Engineer: The target is the RES domain-containing protein from Wizardvirus.

Target sequence: MRMTGLMHFAPRLVRFDRDRRYTQPGPGTFEKPKGFWVSVTGPDDWPEYCLPEFNGMRPEARLRHAHNVTLAPGANVLRLDDVADMLEFHRTYAGPSDFDLRYHPNERDQWGIDWRVVAAEYAGIVIAPYQWSMRLSASWYYTWDCASGCVWDLDAIAAVEPCWLPALPAGVPA

Starting minibinder: MSKRDKENLKAFEYLDRTKKIVKKFDEDPEGKYLDEIAKEIKELIEEIEKSGIALPLLTILRNFLKEVEEKKEKKKQ

The two are predicted to dock like this:
């Protein structure tokens, strides 16, 4: 599976630790997976998220150290490309939190994702383009701020290499 | 801090308030504070509706309010 345009941004130079291990959460409101987060270059990517529109603030701290991220050949990272992919993903991996069991136990479409189950089957997940229509309907996606993904089995990452952040304008349209 | 950063922080603050109110309700088996608890839930629902922040919490909060109000009604009997 081919994945290009993956980047990692940090306020400090990243010392990539391939031996880092991540424990995934069960389902919960706003619950996202734990791991090494990557931006997908293009519309609604992390640089665009960080660009201040109203305050004139520079994105310097959050974008100070950019890195190109290359996945290993055959990396088992799930790609969700559109709403249909996201709906199927939700149908497959939804699990109830304690709140879901208490307050809407029969409404699977409103549950979060059991990231432990996802992590048993994949090394990570990437969602791009950013699916604006899903932001308010999927509680696990509400705080998924940009076209991005998370890799929690770091053997799936071949390289994390510093690069320069190009000046605006934004990346290639989707 | 960007507008969306502020919204995300507020969303987690709303979630945290929800958890605290649920804990208060669960620690009140005799129902001593049900009126206060219902008021806190209603205020939180109103804040979320007005701000548009953390909308996925609304179904949880409305069903929680229903649970609290049902206990208030049973206690009157």
């Amino acid at each position: 599976m081919r994945m290009t345009g993956l980047m990692h941004f940090a306020p400090r130079l990243v010392r990539f630790d391939r031996d880092r291990r991540y424990t995934q959460p069960g389902p919960g409101t706003f619950e996202k997976p734990k791991g090494f987060w990557v931006s997908v270059t293009g519309p609604d990517d992390w640089p665009e998220y960080c660009l201040p529109e109203f305050n004139g603030m520079r994105p310097e701290a959050r974008l100070r150290h950019a890195h190109n991220v290359t996945l290993a050949p055959g990396a088992n990272v799930l790609r969700l490309d559109d709403v249909a992919d996201m709906l199927e993903f939700h149908r497959t991996y939804a699990g109830p939190s304690d709140f879901d069991l208490r307050y809407h136990p029969n409404e699977r479409d409103q549950w979060g994702i059991d990231w432990r189950v996802v992590a048993a089957e994949y090394a990570g997940i990437v969602i791009a383009p950013y699916q604006w229509s899903m932001r308010l309907s999927a509680s696990w996606y509400y705080t998924w701020d940009c076209a991005s993904g998370c890799v929690w089995d770091l053997d799936a990452i071949a390289a994390v290499e510093p690069c320069w952040l190009p000046a605006l304008p934004a990346g290639v349209p989707a | 801090m960007s507008k969306r950063d502020k919204e995300n922080l507020k969303a987690f603050e709303y979630l945290d308030r929800t958890k605290k109110i649920v804990k208060k309700f669960d620690e009140d088996p005799e129902g001593k504070y049900l009126d206060e608890i219902a008021k806190e839930i209603k205020e939180l629902i109103e804040e979320i509706e007005k701000s548009g922040i953390a909308l996925p919490l609304l179904t949880i909060l409305r069903n929680f309010l229903k649970e609290v109000e049902e206990k208030k009604e049973k206690k009157k009997q």

Analyst: All structures and outcomes here are computed predictions, not measurements.

Engineer: The first step changes binder Ser2 to Thr and Thr59 to Ser. Ser2 grazes target Tyr49, Met57 and Arg62, while Thr59 rests on target His104 and hydrogen-bonds to Gln110. Could this boost binding?

Analyst: Yes, it is predicted to, and this becomes the working design. Thr2 hydrogen-bonds to target Tyr49, and Ser59 to target His104. Either bond might explain the gain.

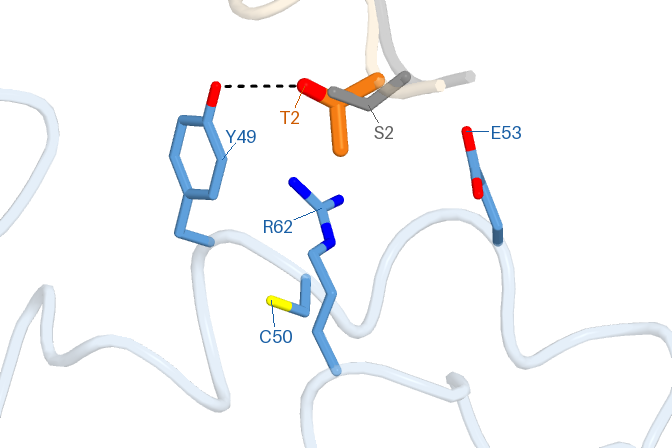
Binder Ser2 to Thr, with the old side chain gray, the new one orange, and target residues including Tyr49 and Arg62 blue. Dashes in these pictures mark polar contacts in a single prediction; the discussion ignores those that don't recur across predictions.

Engineer: Binder Gly52, in a loop, brushes target Tyr142, and Ile60, in helix 3, sits against target Phe99 and Tyr103. Is Gly52 to Phe with Ile60 to Asp an improvement?

Analyst: No, it's a large predicted setback. Phe52 adds little contact. Asp60 hydrogen-bonds to target His104, but puts a negative charge beside Phe99 and the like-charged Asp100, which is probably costly.

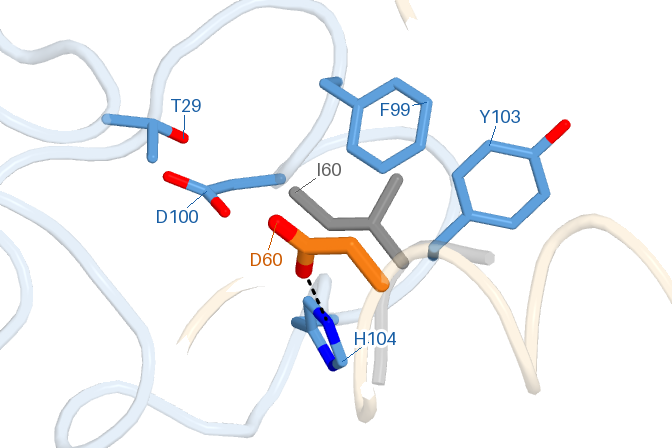
Binder Ile60 to Asp, near target Phe99, Asp100, Tyr103 and His104.

Engineer: Binder Ala11 nestles against target Phe30 and Tyr142, and Phe64 against target Tyr103. Do Ala11 to Pro and Phe64 to Leu weaken binding?

Analyst: Yes, predicted binding is far weaker, and no reliable complex emerges. Proline lacks a backbone hydrogen-bond donor and may disrupt helix 1, though its effect isn't isolated.

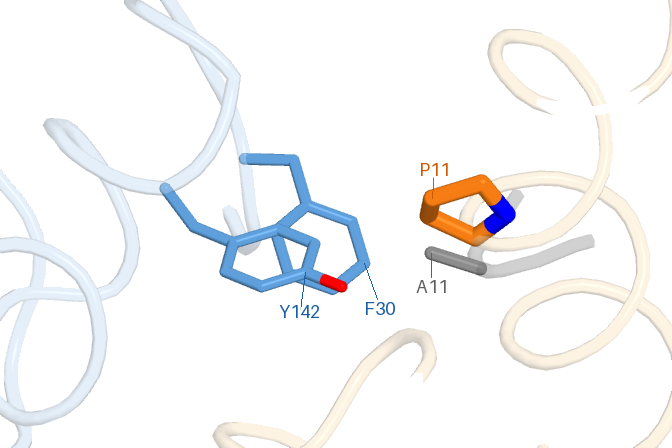
Binder Ala11 to Pro, beside target Phe30 and Tyr142.

Engineer: In helix 3, binder Leu55 touches target Leu136, and Glu67 forms a salt bridge with target Arg102. Do Leu55 to Lys and Glu67 to Phe gain affinity?

Analyst: No, computed affinity falls sharply. The binder sits differently, and neither new residue holds a steady contact. Losing both a hydrophobic contact and a charge pair may unseat the helix.

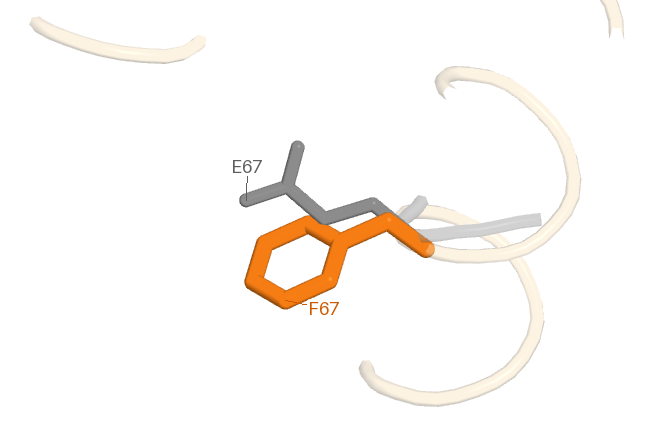
Binder Glu67 to Phe, with the old binder overlaid on the new pose and no target residue close enough to draw.

Engineer: Binder Arg4 lies against target Tyr49 and Arg135, hydrogen-bonds to Tyr130 and pairs with Asp145. Binder Ser59 bonds to target His104. Do Arg4 to Lys and Ser59 to Lys make a better binder?

Analyst: No, a poorer one is predicted. Lys4 keeps the salt bridge and Lys59 gains one with target Glu107, but the bonds to target Tyr130 and His104 disappear. Charge alone may not replace that hydrogen-bonding geometry.

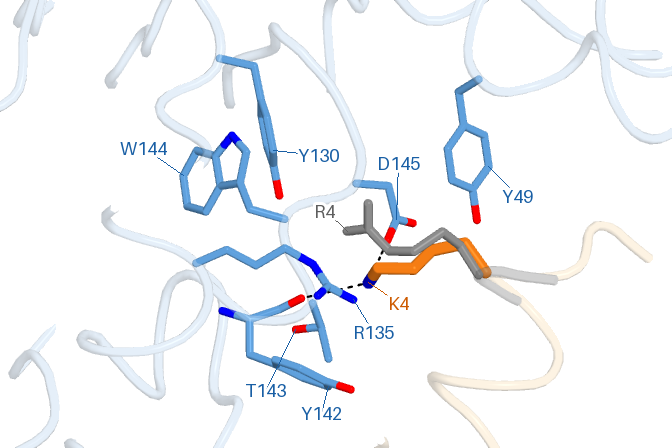
Binder Arg4 to Lys, among target Tyr49, Tyr130, Arg135 and Asp145.

Engineer: Binder Thr2 bonds to target Tyr49, and Leu15, in helix 1, covers target Thr29 and Phe30. Is Thr2 to Lys with Leu15 to Ser harmful or helpful?

Analyst: Very harmful, the prediction suggests. Lys2 still reaches target Tyr49, bonding to its backbone, but Ser15 hardly meets target Thr29 or Phe30. Lost hydrophobic packing is a plausible cause.

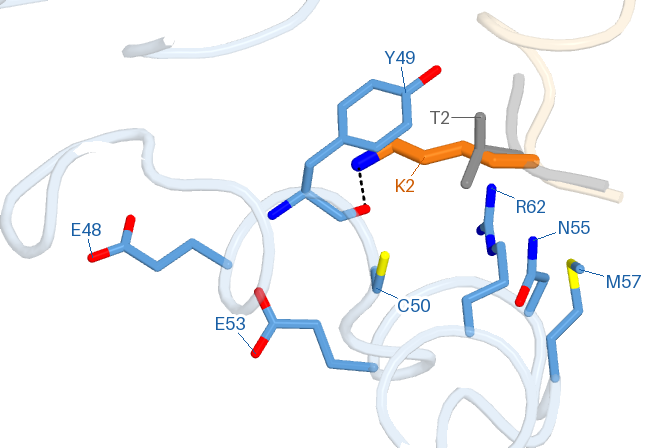
Binder Thr2 to Lys, near target Glu48, Tyr49 and Glu53.

Engineer: Binder Asn8 touches target Thr143 and hydrogen-bonds to Asp145. Binder Asn63 leans on target Tyr103 and bonds to its backbone. Could Asn8 to Tyr and Asn63 to Leu boost binding?

Analyst: No, they are expected to reduce it greatly. The binder can't be placed with confidence, so contacts offer no explanation. Tyrosine may be too bulky at position 8.

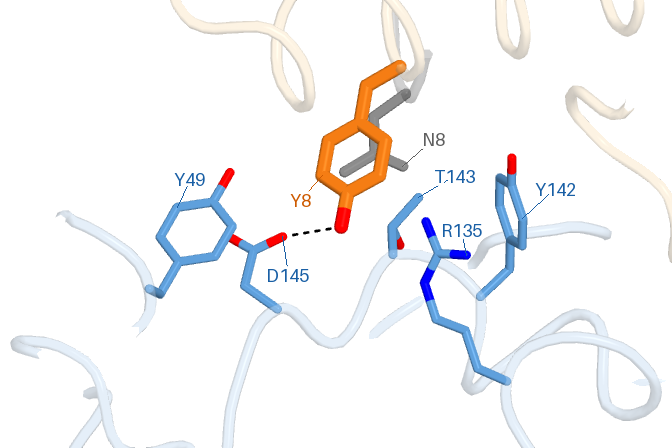
Binder Asn8 to Tyr, near target Thr143 and Asp145.

Engineer: Binder Ile60 meets target Phe99 and Tyr103, and binder Phe64 also meets that tyrosine. Do Ile60 to Leu and Phe64 to Leu improve on the working design?

Analyst: No, modelled binding declines. Leu64 still touches target Tyr103. Leu60 loses that contact, keeping target Phe99 and making a backbone hydrogen bond to His104. This aromatic patch seems sensitive to shape as well as hydrophobicity.

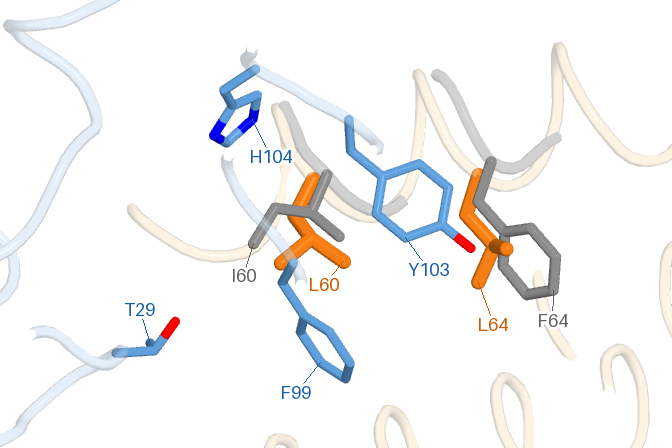
Binder Ile60 to Leu and Phe64 to Leu, by target Phe99, Tyr103 and His104.

Engineer: Binder Met1 has no stable contact. Binder Asp5 packs and hydrogen-bonds with target Tyr49 and pairs with Arg62, though close to target Asp145. Do Met1 to Arg and Asp5 to Asn weaken binding?

Analyst: Yes, the predicted loss is large. Arg1 pairs with target Asp44, but Asn5 only skims target Tyr49. The binder's Thr2 hydrogen bond and Arg4 salt bridge also vanish, suggesting that one new charge pair can't offset the disrupted network.

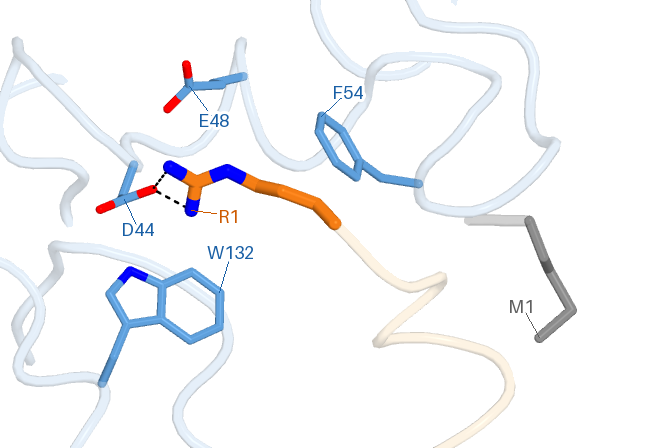
Binder Met1 to Arg, near target Asp44 and Glu48, with the old binder overlaid on the new pose.

Engineer: In helix 3, binder Asn63 touches target Tyr103 and bonds to its backbone, while binder Lys72 has no stable contact. Do Asn63 to Gly and Lys72 to Ile gain affinity?

Analyst: Yes, predicted affinity improves greatly, and both replacements join the working design. Gly63 scarcely reaches target Tyr103, Ile72 finds no steady partner, and binder Pro56 and Leu57 lose their packing against target Phe30. The contacts don't explain the gain, and neither replacement can be credited alone.

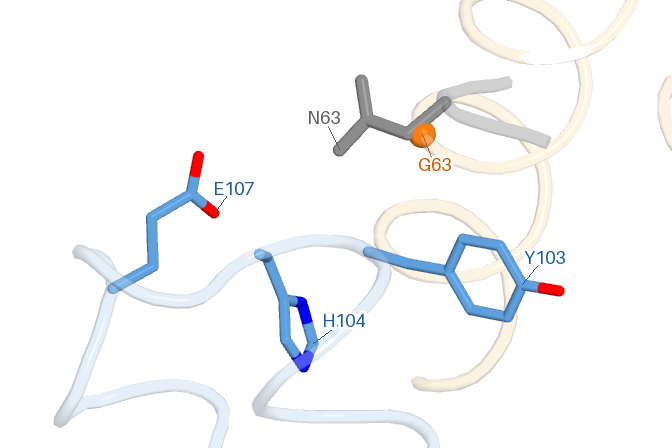
Binder Asn63 to Gly, near target Tyr103, His104 and Glu107.

Engineer: Binder Leu15 covers target Thr29 and Phe30, while Leu57 now just grazes that threonine. Do Leu15 to Phe and Leu57 to Ile make a better binder?

Analyst: No, a far poorer one is predicted, with no dependable binding arrangement. A larger ring or altered branching may fit badly here.

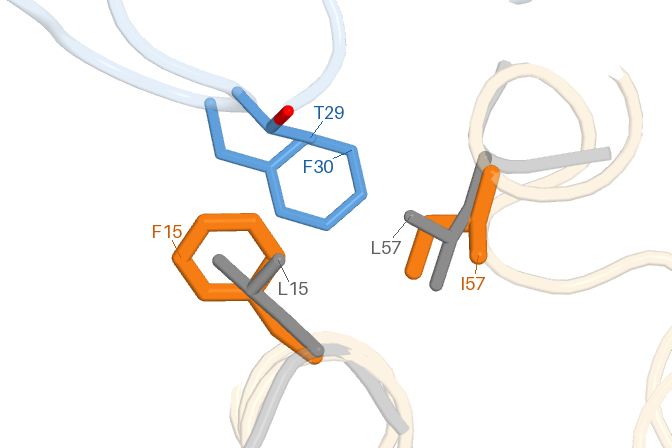
Binder Leu15 to Phe and Leu57 to Ile, overlaid on the earlier pose beside target Thr29 and Phe30.

Engineer: Is binder Leu15 to Gln with Pro56 to Leu harmful or helpful? Leu15 has those same partners, and Pro56 rests on target Ser139 and Tyr142.

Analyst: Very harmful, by prediction, and the binder's placement is uncertain. Glutamine may be too polar for target Phe30, and leucine may not reproduce proline's compact fit early in helix 3.

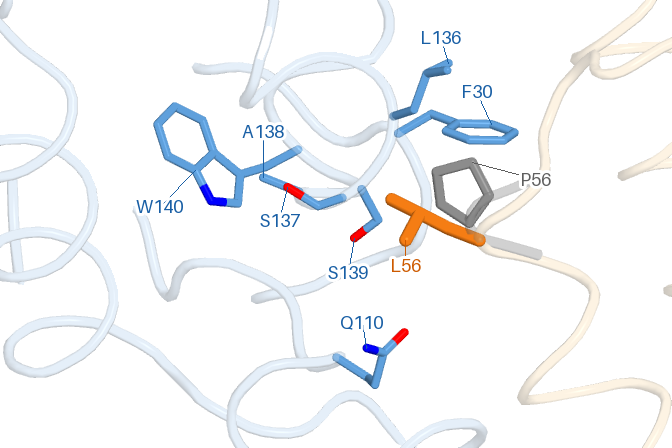
Binder Pro56 to Leu, overlaid on the earlier pose near target Phe30, Leu136 and Ser139.

Engineer: Binder Ile60 now contacts target Phe99, Tyr103 and His104, and binder Glu67 pairs with target Arg102. Could Ile60 to Val and Glu67 to Asp boost binding?

Analyst: No, expected binding drops steeply. Val60 loses target Tyr103, while Asp67 touches that ring but makes no salt bridge. Both preserve the chemistry with one carbon fewer, so reach probably matters.

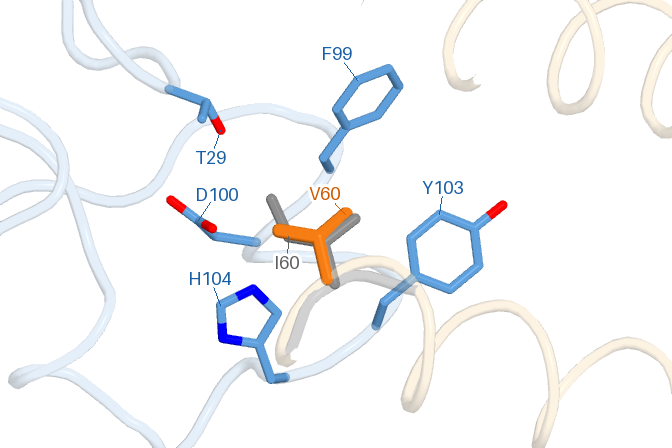
Binder Ile60 to Val, by target Phe99, Tyr103 and His104.

Engineer: Binder Ala11 fits against target Phe30 and Tyr142, and Ser59 now hydrogen-bonds to target His104 and Glu107. Is Ala11 to Arg with Ser59 to Leu an improvement?

Analyst: No, it's a major predicted setback. The binder repositions, with Arg11 on target Phe30 and Leu59 on target Tyr49 and Phe54. Crowding at position 11 or losing serine's hydroxyl could be responsible.

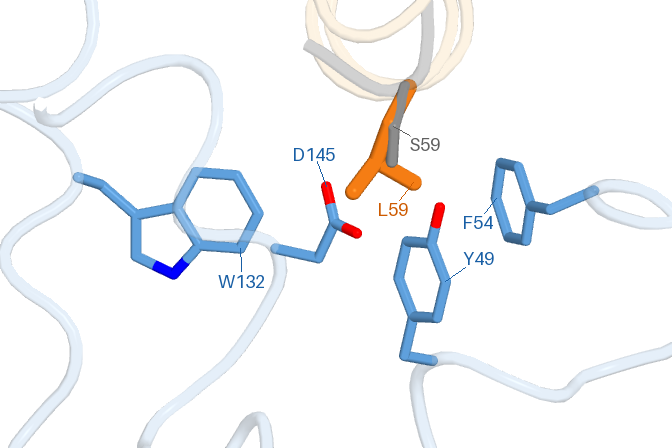
Binder Ser59 to Leu, near target Tyr49 and Phe54, with the old binder overlaid on the new pose.

Engineer: Binder Arg4 touches target Tyr49, Trp132 and Arg135 and bonds to Tyr130 and Asp145, while binder Ser59 has the same partners. Do Arg4 to Lys and Ser59 to Lys weaken the current working design?

Analyst: Yes, predicted binding is much weaker, this time without a trustworthy complex. The pair fares poorly on both backgrounds, perhaps because the original hydrogen bonds matter.

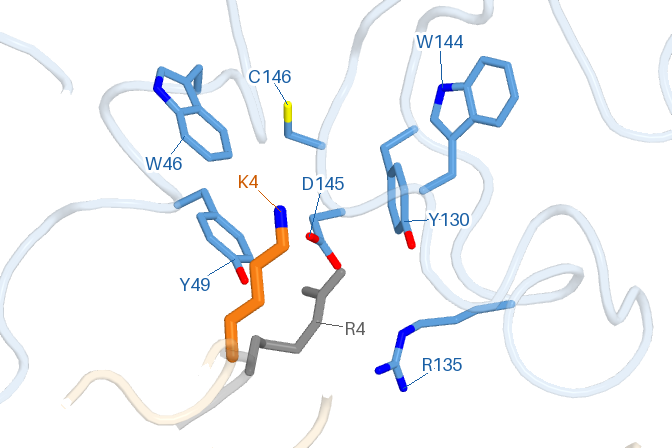
Binder Arg4 to Lys, overlaid on the earlier pose among target Tyr49, Tyr130 and Asp145.

Engineer: Binder Arg4 holds that network around target Asp145, and Glu67 pairs with target Arg102. Do Arg4 to Leu and Glu67 to Pro gain affinity?

Analyst: No, computed affinity is far lower. The binder docks differently, and neither new residue keeps a stable contact. Losing the salt bridges probably hurts, and proline may distort helix 3.

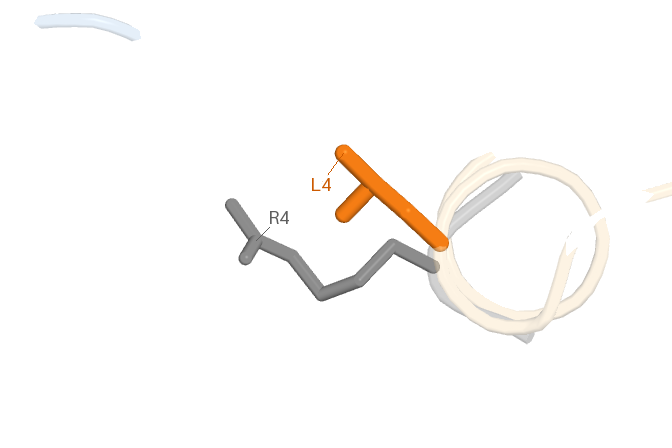
Binder Arg4 to Leu, with the old binder overlaid on the new pose and no target residue near enough to show.

Engineer: Binder Leu57 brushes target Thr29, and Ile60 sits among target Phe99, Tyr103 and His104. Is Leu57 to Glu with Ile60 to Val harmful or helpful?

Analyst: Very harmful, according to the prediction, which gives no reliable placement. A charge at position 57 may disturb hydrophobic packing, and valine may underfill the aromatic patch.

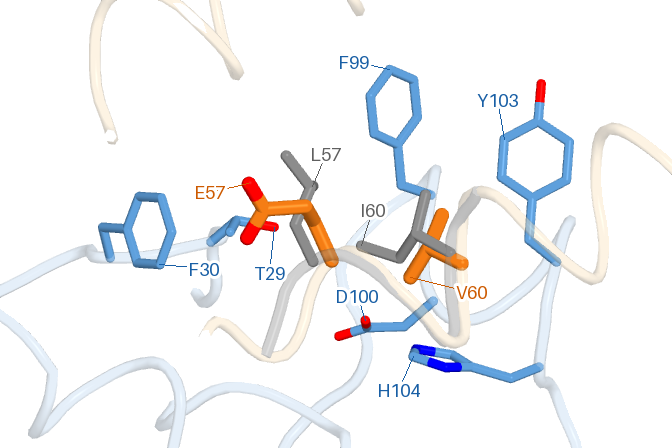
Binder Ile60 to Val and Leu57 to Glu, overlaid on the earlier pose near target Thr29, Phe30, Phe99 and Tyr103.

Engineer: Which design comes out best?

Analyst: The one carrying Ser2 to Thr, Thr59 to Ser, Asn63 to Gly and Lys72 to Ile. It is predicted to bind far better than the start, with a confidently modelled interface.

Final sequence: MTKRDKENLKAFEYLDRTKKIVKKFDEDPEGKYLDEIAKEIKELIEEIEKSGIALPLLSILRGFLKEVEEKIEKKKQ

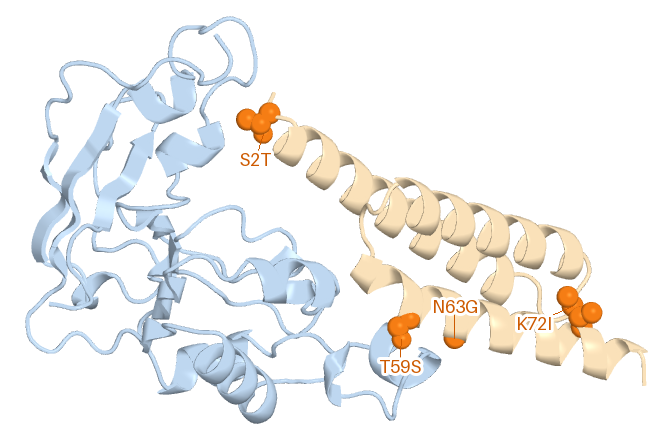
The final complex, with the target pale blue, the binder pale orange and side chains that differ from the start as orange spheres.

Engineer: What does this target want from a binder?

Analyst: Replacements come in pairs here, so individual preferences are inferences. On binder helix 1, the predictions favor a polar anchor: Arg4 for target Tyr130 and Asp145, Asp5 for target Tyr49 and Arg62, and Asn8 for target Asp145. Further along, a small Ala11 and hydrophobic Phe12 and Leu15 cover target Phe30.

On helix 3, they favor Leu55 against target Leu136, compact Pro56 against target Tyr142, and small, polar Ser59 for target His104 and Glu107. Binder Ile60 and Phe64 fit the aromatic patch around target Tyr103, and Glu67 has the length to reach target Arg102. Binder Gly63 and Ile72 are favored together, for unclear reasons.

The predictions disfavor variants that put proline within these helices, add polarity or charge to the hydrophobic contacts, or enlarge binder positions 8, 11 and 59. Even conservative replacements at positions 4, 5, 60 and 67 accompany weaker predicted binding, so length and shape appear to matter alongside chemistry.